The target is an NADPH-dependent FMN reductase from Actinomycetes, or possibly one domain of it. Its site is a largely hydrophobic surface made of a β-strand edge and the surrounding helices and loops.

Target sequence: MLDEPAPALFGEYRHPHTNRWAETVASFDGFVFVTPEYNHSAPGALKNAIDFLFAEWNNKAAGFVSHGVHGGVRAVEHLRQVMTEVQVANVRTQVALSAFTDFEITDPARPGMITPGPHQEPTLVELLDEVIAWSGALRTLRHQVAAA

Starting 79-residue minibinder: MSKRKEKAKEYAKKFREKYDDRLADFFAFVFSFLDDNEPLGSDSLEVQIFMLVAEEAKEHGYSLIAFTPDFIIEGVRLK

Folding the sequences together gives this model.
Amino acid sequence: MLDEPAPALFGEYRHPHTNRWAETVASFDGFVFVTPEYNHSAPGALKNAIDFLFAEWNNKAAGFVSHGVHGGVRAVEHLRQVMTEVQVANVRTQVALSAFTDFEITDPARPGMITPGPHQEPTLVELLDEVIAWSGALRTLRHQVAAA
Amino acid sequence: MSKRKEKAKEYAKKFREKYDDRLADFFAFVFSFLDDNEPLGSDSLEVQIFMLVAEEAKEHGYSLIAFTPDFIIEGVRLK
């Protein structure tokens, strides 16, 4: 749960766990978020992890893998708005794993077996490549700003 | 030696048939932990989705940042 007394926008973190999280996120150039859809949106835990930081996300790239009854796409739409707020460029390609097409469910009381449709692996590869490419462009931006 | 550590050795042997040593060891660790926690066993949805994504992400130079019951984050550091 978010436990910082000041907004992350100010960059003044009180707790050691927040500083470790900040150091981790700061060290990466791009991200892929893998998320279910809970109640039409992203999990509260994921939103909470994002909300701890601000500047450490800035001018980086992100992409999404989602899953759910309808592929988790509503969670991704919500997260795209969140990423815009923390100045993260989101790539268009996304992987959406639908309960109807990407899982084999023989007992509704037990976890299904993932059987991804044939397009999912090529889409995942495309997503990973796009995040790398956009991360490169955004890193150039960060380096230009730092040098100025 | 804990049962988790012994299970990890068993999984690592299996995964080395398909994955490099570092990725195989990581998957073996995750599976050994998840077997000790029944809701997250080897056929759990979270583990299956992780396996789908992690091999491709690793091949593209990504690192695991977070693996929780609710979400996963992979990150990339450019050269």

The binder's second strand pairs with the target strand containing Val32 and Val34, while its third helix lies against target residues including Leu97, Leu124 and Leu128. Nothing here is measured in a laboratory: both the structures and the outcomes are computed. Every substitution is in the binder, and each mutant is built on and compared with the current lead, initially the starting design.

The first mutant has arginine in place of His60 and isoleucine in place of Tyr62, and is predicted to weaken binding greatly. On the third helix, arginine turns a hydrogen bond with target Asp129 into a salt bridge. In the following loop, isoleucine loses tyrosine's contacts with target Val32 and Val131 and its hydrogen bond to the Leu128 backbone. Binder Leu52 and Val53 also lose contacts, so the cause is unclear.

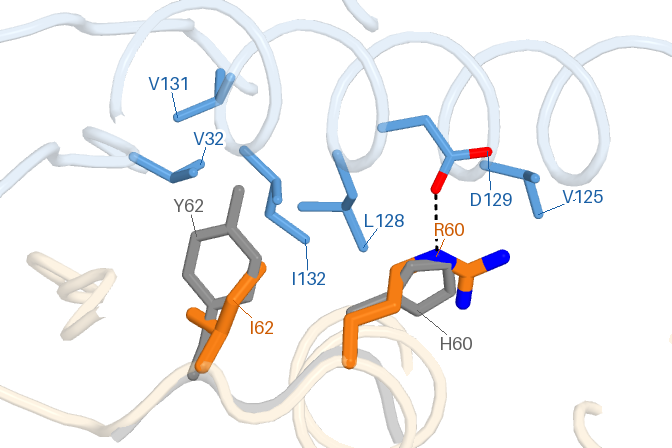
Arginine at 60 and isoleucine at 62 near target Val32, Leu128 and Asp129, with old side chains gray, new ones orange and target residues blue. Each close-up shows one of several predicted models, with close polar atoms joined by dashes; the text counts only contacts that most of the models share.

Tryptophan in place of Tyr62, with serine in place of Glu74, brings a large predicted loss. The bigger ring gives up target Val131 and the hydrogen bond to Leu128, and binder Leu52 and Val53 again lose contacts. Serine keeps the strand pairing with target Val32, which uses only backbone atoms.

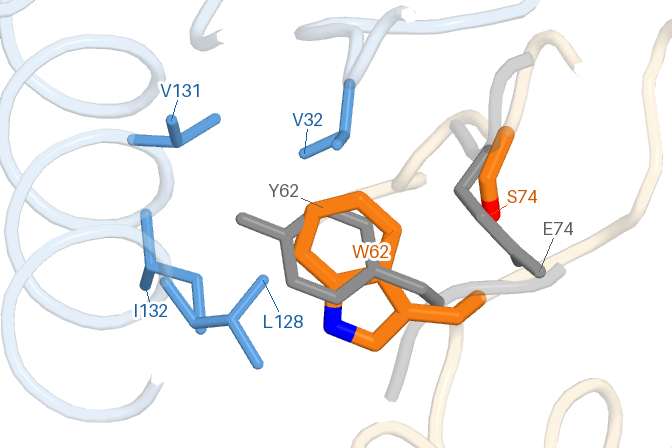
Tryptophan at 62 and serine at 74 beside target Val32, Leu128, Val131 and Ile132.

Asparagine in place of Asp70 and arginine in place of Ile73 are together strongly disfavored by the calculation. The mutant has no reliably predicted binding position. In the current lead, Asp70 hydrogen-bonds from a loop to target Tyr38, and Ile73 rests against target Trp21, Phe31 and Phe33. A charge among those rings is plausibly costly, though neither substitution is isolated.

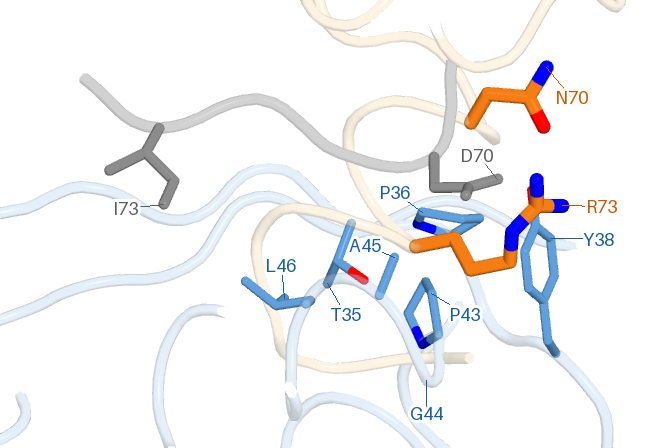
Asparagine at 70 and arginine at 73, laid onto the earlier pose near target Tyr38, Pro43 and Leu46.

A mutant with leucine in place of Asp70, threonine in place of Val76 and alanine in place of Leu78 is predicted to be very damaging. Its placement is also uncertain. Leucine cannot make aspartate's hydrogen bond, while the other substitutions reduce the hydrophobic surface available to target Ile132, Ser135 and Arg139.

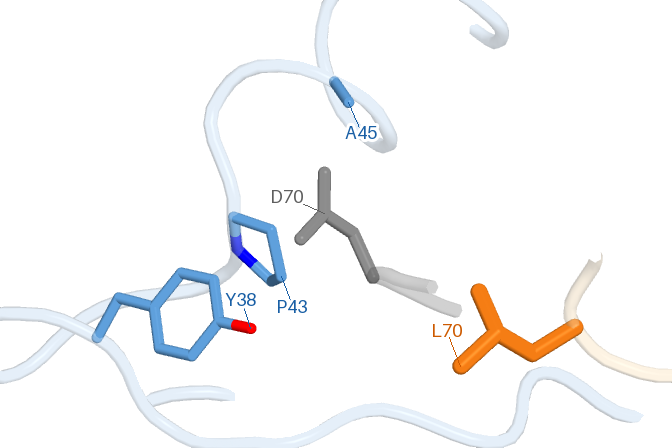
Leucine at 70, laid onto the earlier pose beside target Tyr38, Pro43 and Ala45.

Valine in place of Asp70, leucine in place of Val76 and histidine in place of Arg77 are computed to be highly unfavorable. No dependable arrangement emerges, so new contacts cannot be read. The mutant removes both the aspartate that bonds to target Tyr38 and the arginine that bonds to target Ser27.

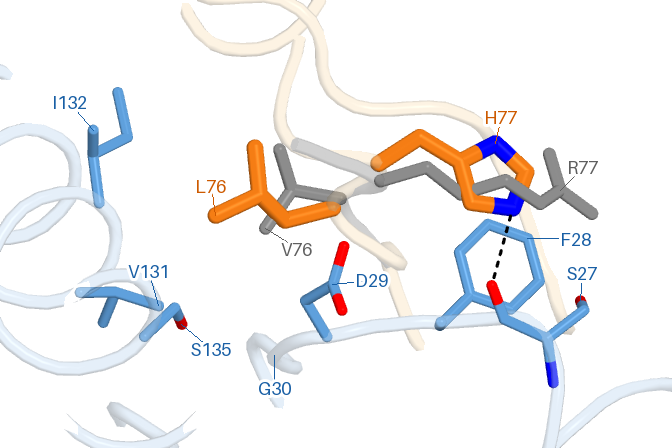
Leucine at 76 and histidine at 77 near target Ser27, Phe28, Gly30 and Ile132.

Phenylalanine in place of Glu74, with lysine in place of Arg77, is predicted to strengthen binding. The ring adds contact with target Val34 while preserving the strand pairing. Lysine loses the hydrogen bonds to target Ser27 but still lies against it and Phe28. Binder Val30 and Phe33 also reach target Phe10. Covering a hydrophobic strand with a ring instead of a charge may explain the result, and both substitutions enter the current lead.

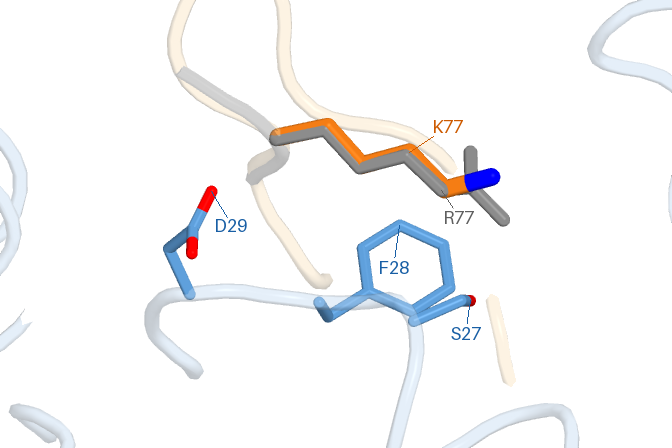
Lysine at 77 beside target Ser27, Phe28 and Asp29.

Phenylalanine in place of both Gln48 and Leu64 gives a predicted loss. On the third helix, glutamine hydrogen-bonds to the backbone of target Gly112 and Ile114. The ring cannot do so, although it touches Ile114 and Pro116. Position 64, in the first strand, loses its marginal contact, and the contacts with target Phe10 disappear.

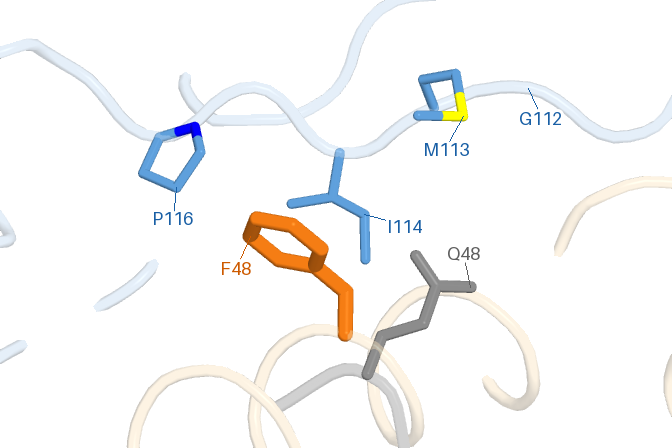
Phenylalanine at 48 near target Gly112, Ile114 and Pro116.

Valine in place of Leu45 and histidine in place of Gln48 are predicted to be tolerated, with little net change. The shorter valine keeps only target Phe103, while histidine touches target Met113 and makes neither of glutamine's hydrogen bonds. Those bonds therefore seem dispensable in this combination. The current lead stays.

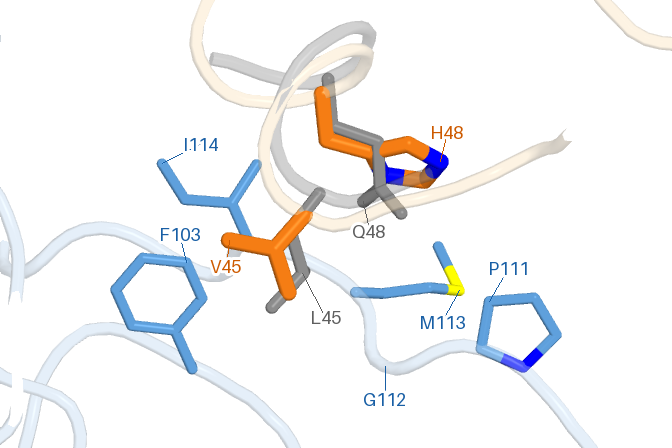
Valine at 45 and histidine at 48 near target Phe103, Met113 and Ile114.

The calculation disfavors asparagine in place of Phe29 combined with alanine in place of both Ile65 and Phe74. Position 29, on the second helix, lets go of target Pro5. In the strands, alanine at 65 keeps target Phe28 but loses Trp21 and Phe31, and alanine at 74 loses Val34. Reduced hydrophobic coverage is a likely cause.

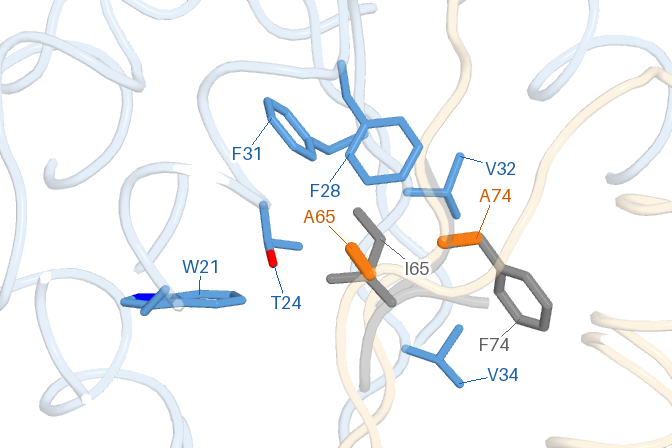
Alanines at 65 and 74 near target Trp21, Phe28, Phe31 and Val34.

Tryptophan in place of Phe33, glutamate in place of Ala57 and valine in place of Phe74 are predicted to weaken binding severely. The binder shifts on the target. Position 33 leaves target Phe10, glutamate makes no stable contact where alanine grazed target Leu128, and valine fails to reach target Val34. The shift makes individual effects hard to separate.

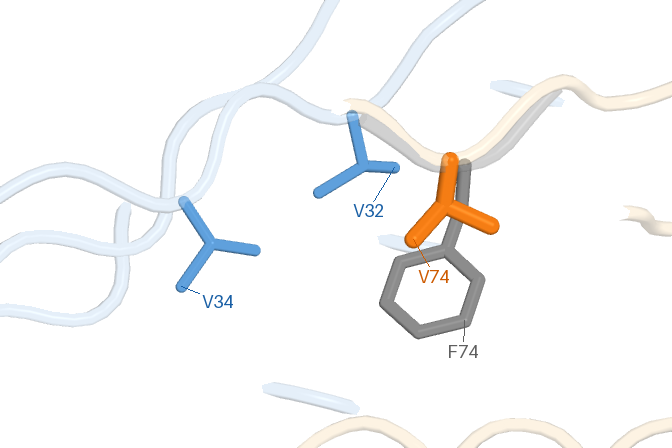
Valine at 74 beside target Val32 and Val34.

With tryptophan in place of Phe67 and tyrosine in place of Phe71, predicted binding is essentially unchanged. Position 67, in the first strand, loses a backbone hydrogen bond to target Leu9 and contact with Phe10. Tyrosine drops target Tyr13 but still covers Ala45 and Leu46. The target's N-terminal stretch seems to contribute little, and neither substitution is kept.

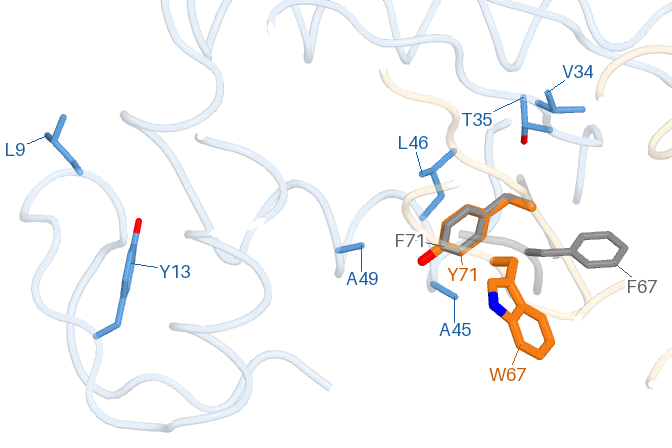
Tyrosine at 71 and tryptophan at 67 near target Leu9, Tyr13, Ala45 and Leu46.

Alanine in place of Asp43, arginine in place of His60 and lysine in place of Ala66 are predicted to be advantageous. Loop position 43 remains peripheral. Arginine forms a salt bridge with target Asp129 while still touching Val125 and Leu128, and lysine reaches from the first strand to target Trp21. Binder Val53 and Ala57 settle against target Val34 and Leu128, respectively. The same salt bridge appears in the first mutant, so it cannot ensure a gain. All three substitutions join the current lead.

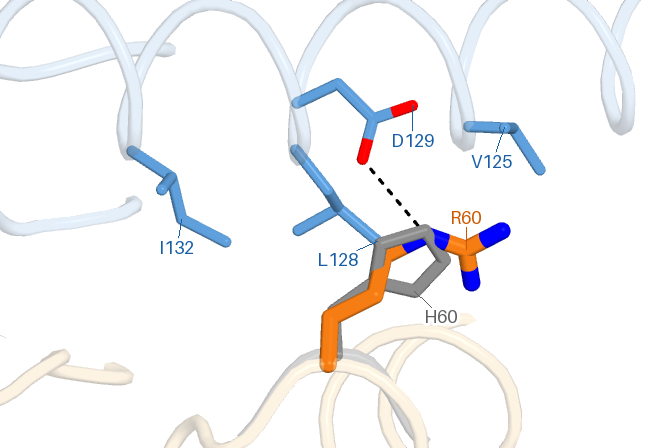
Arginine at 60 near target Val125, Leu128 and Asp129.

Glutamate in place of both Gln48 and Asp70, with leucine in place of Phe71, is computed to be unfavorable. Position 48 keeps its hydrogen bond to target Ile114 but loses the one to Gly112. The longer acid at 70 touches target Tyr38 without bonding to it, and both 70 and 71 lose target Ala45. Side-chain length may matter here as well as charge.

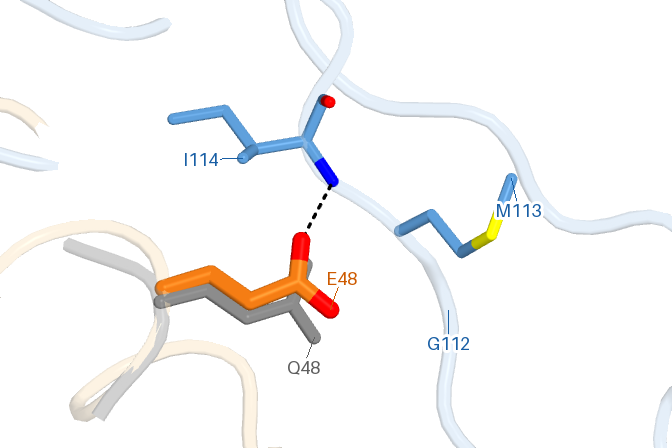
Glutamate at 48 beside target Gly112, Met113 and Ile114.

A predicted loss accompanies phenylalanine in place of both Ile65 and Ile72, with glutamate in place of Leu78. The ring at 65 adds target Thr24, and the ring at 72 keeps the pairing with target Val34. Near the binder's C-terminus, glutamate trades leucine's packing and a backbone hydrogen bond for a salt bridge with target Arg139. Binder Ile73 loses target Trp21. The new contacts apparently do not repay those lost.

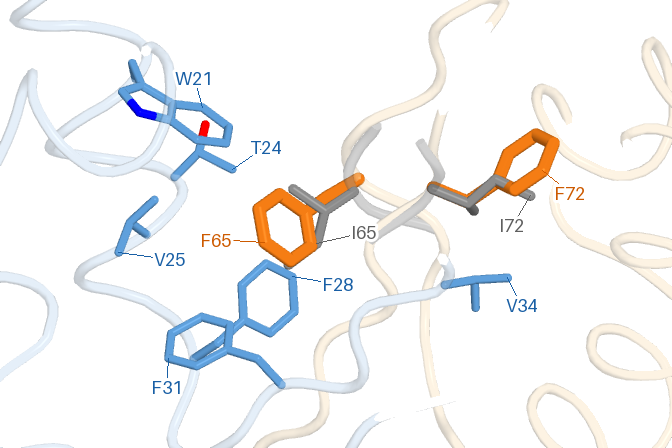
Phenylalanines at 65 and 72 near target Trp21, Thr24, Phe31 and Val34.

Glycine in place of Ala57, valine in place of Phe71 and tryptophan in place of Val76 are predicted to be damaging. Glycine, which tends to destabilize helices, only brushes target Leu128. Valine retains target Ala45 and Leu46. Tryptophan keeps the strand's hydrogen bonds but packs against target Asp29 and Ser135 instead of Gly30. Its bulk may disturb binder Lys77 and Leu78, which both lose contacts.

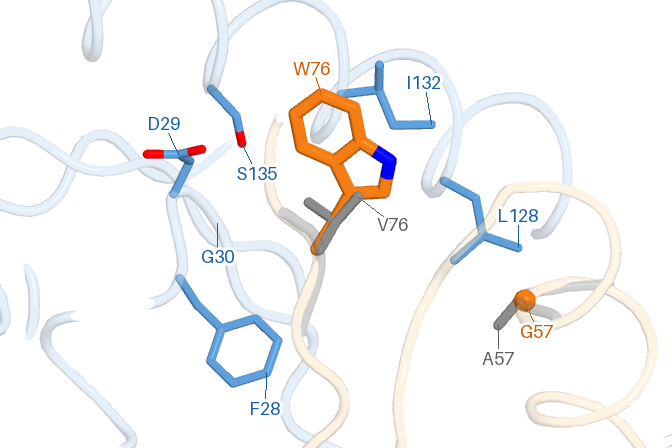
Tryptophan at 76 and glycine at 57 near target Gly30, Leu128, Ile132 and Ser135.

Isoleucine in place of Tyr62, phenylalanine in place of Lys66 and tyrosine in place of Phe74 are computed to be about neutral. Isoleucine again loses target Val32, Val131 and the hydrogen bond to Leu128, and position 66 exchanges target Trp21 for Ala6. Tyrosine at 74 covers both target Val32 and Val34, perhaps compensating. Tyr62 is thus replaceable in at least one setting, but the current lead is retained.

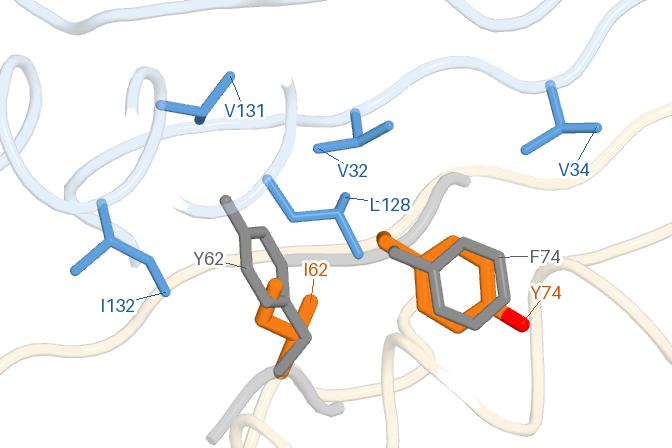
Isoleucine at 62 and tyrosine at 74 near target Val32, Val34, Leu128 and Ile132.

The best design overall carries Ala43, Arg60, Lys66, Phe74 and Lys77. It is strongly favored over the start by the calculation, and its interface is predicted with confidence.

Final sequence: MSKRKEKAKEYAKKFREKYDDRLADFFAFVFSFLDDNEPLGSASLEVQIFMLVAEEAKERGYSLIKFTPDFIIFGVKLK

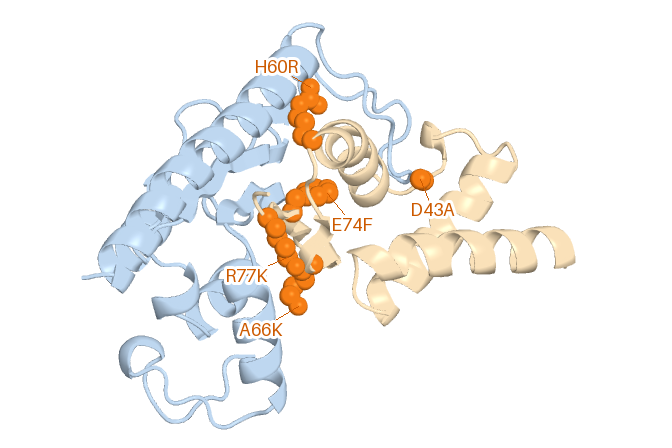
The final complex, with the target pale blue, the binder pale orange and side chains that differ from the start as orange spheres.

Since every mutant combines substitutions, preferences at single positions remain inferences. The predictions favor a binder strand that pairs with the target through positions 72, 74 and 76, with an aromatic ring at 74 over target Val34 and a compact valine at 76. They favor isoleucines at 65 and 73 against the target's aromatic cluster around Trp21 and Phe31, a ring at 71, and leucine at 78. The third helix supplies hydrophobic packing through 49, 52, 53 and 57, with glutamine or possibly histidine at 48. Arginine at 60 suits target Asp129, tyrosine at 62 covers the patch around target Leu128, and lysine at 66 reaches target Trp21.

The predictions argue against replacing Asp70, the partner of target Tyr38, since every mutant that does so is disfavored. They also discourage a charge at 57, 73 or 78, small side chains at 65 and 74, and extra bulk at 76.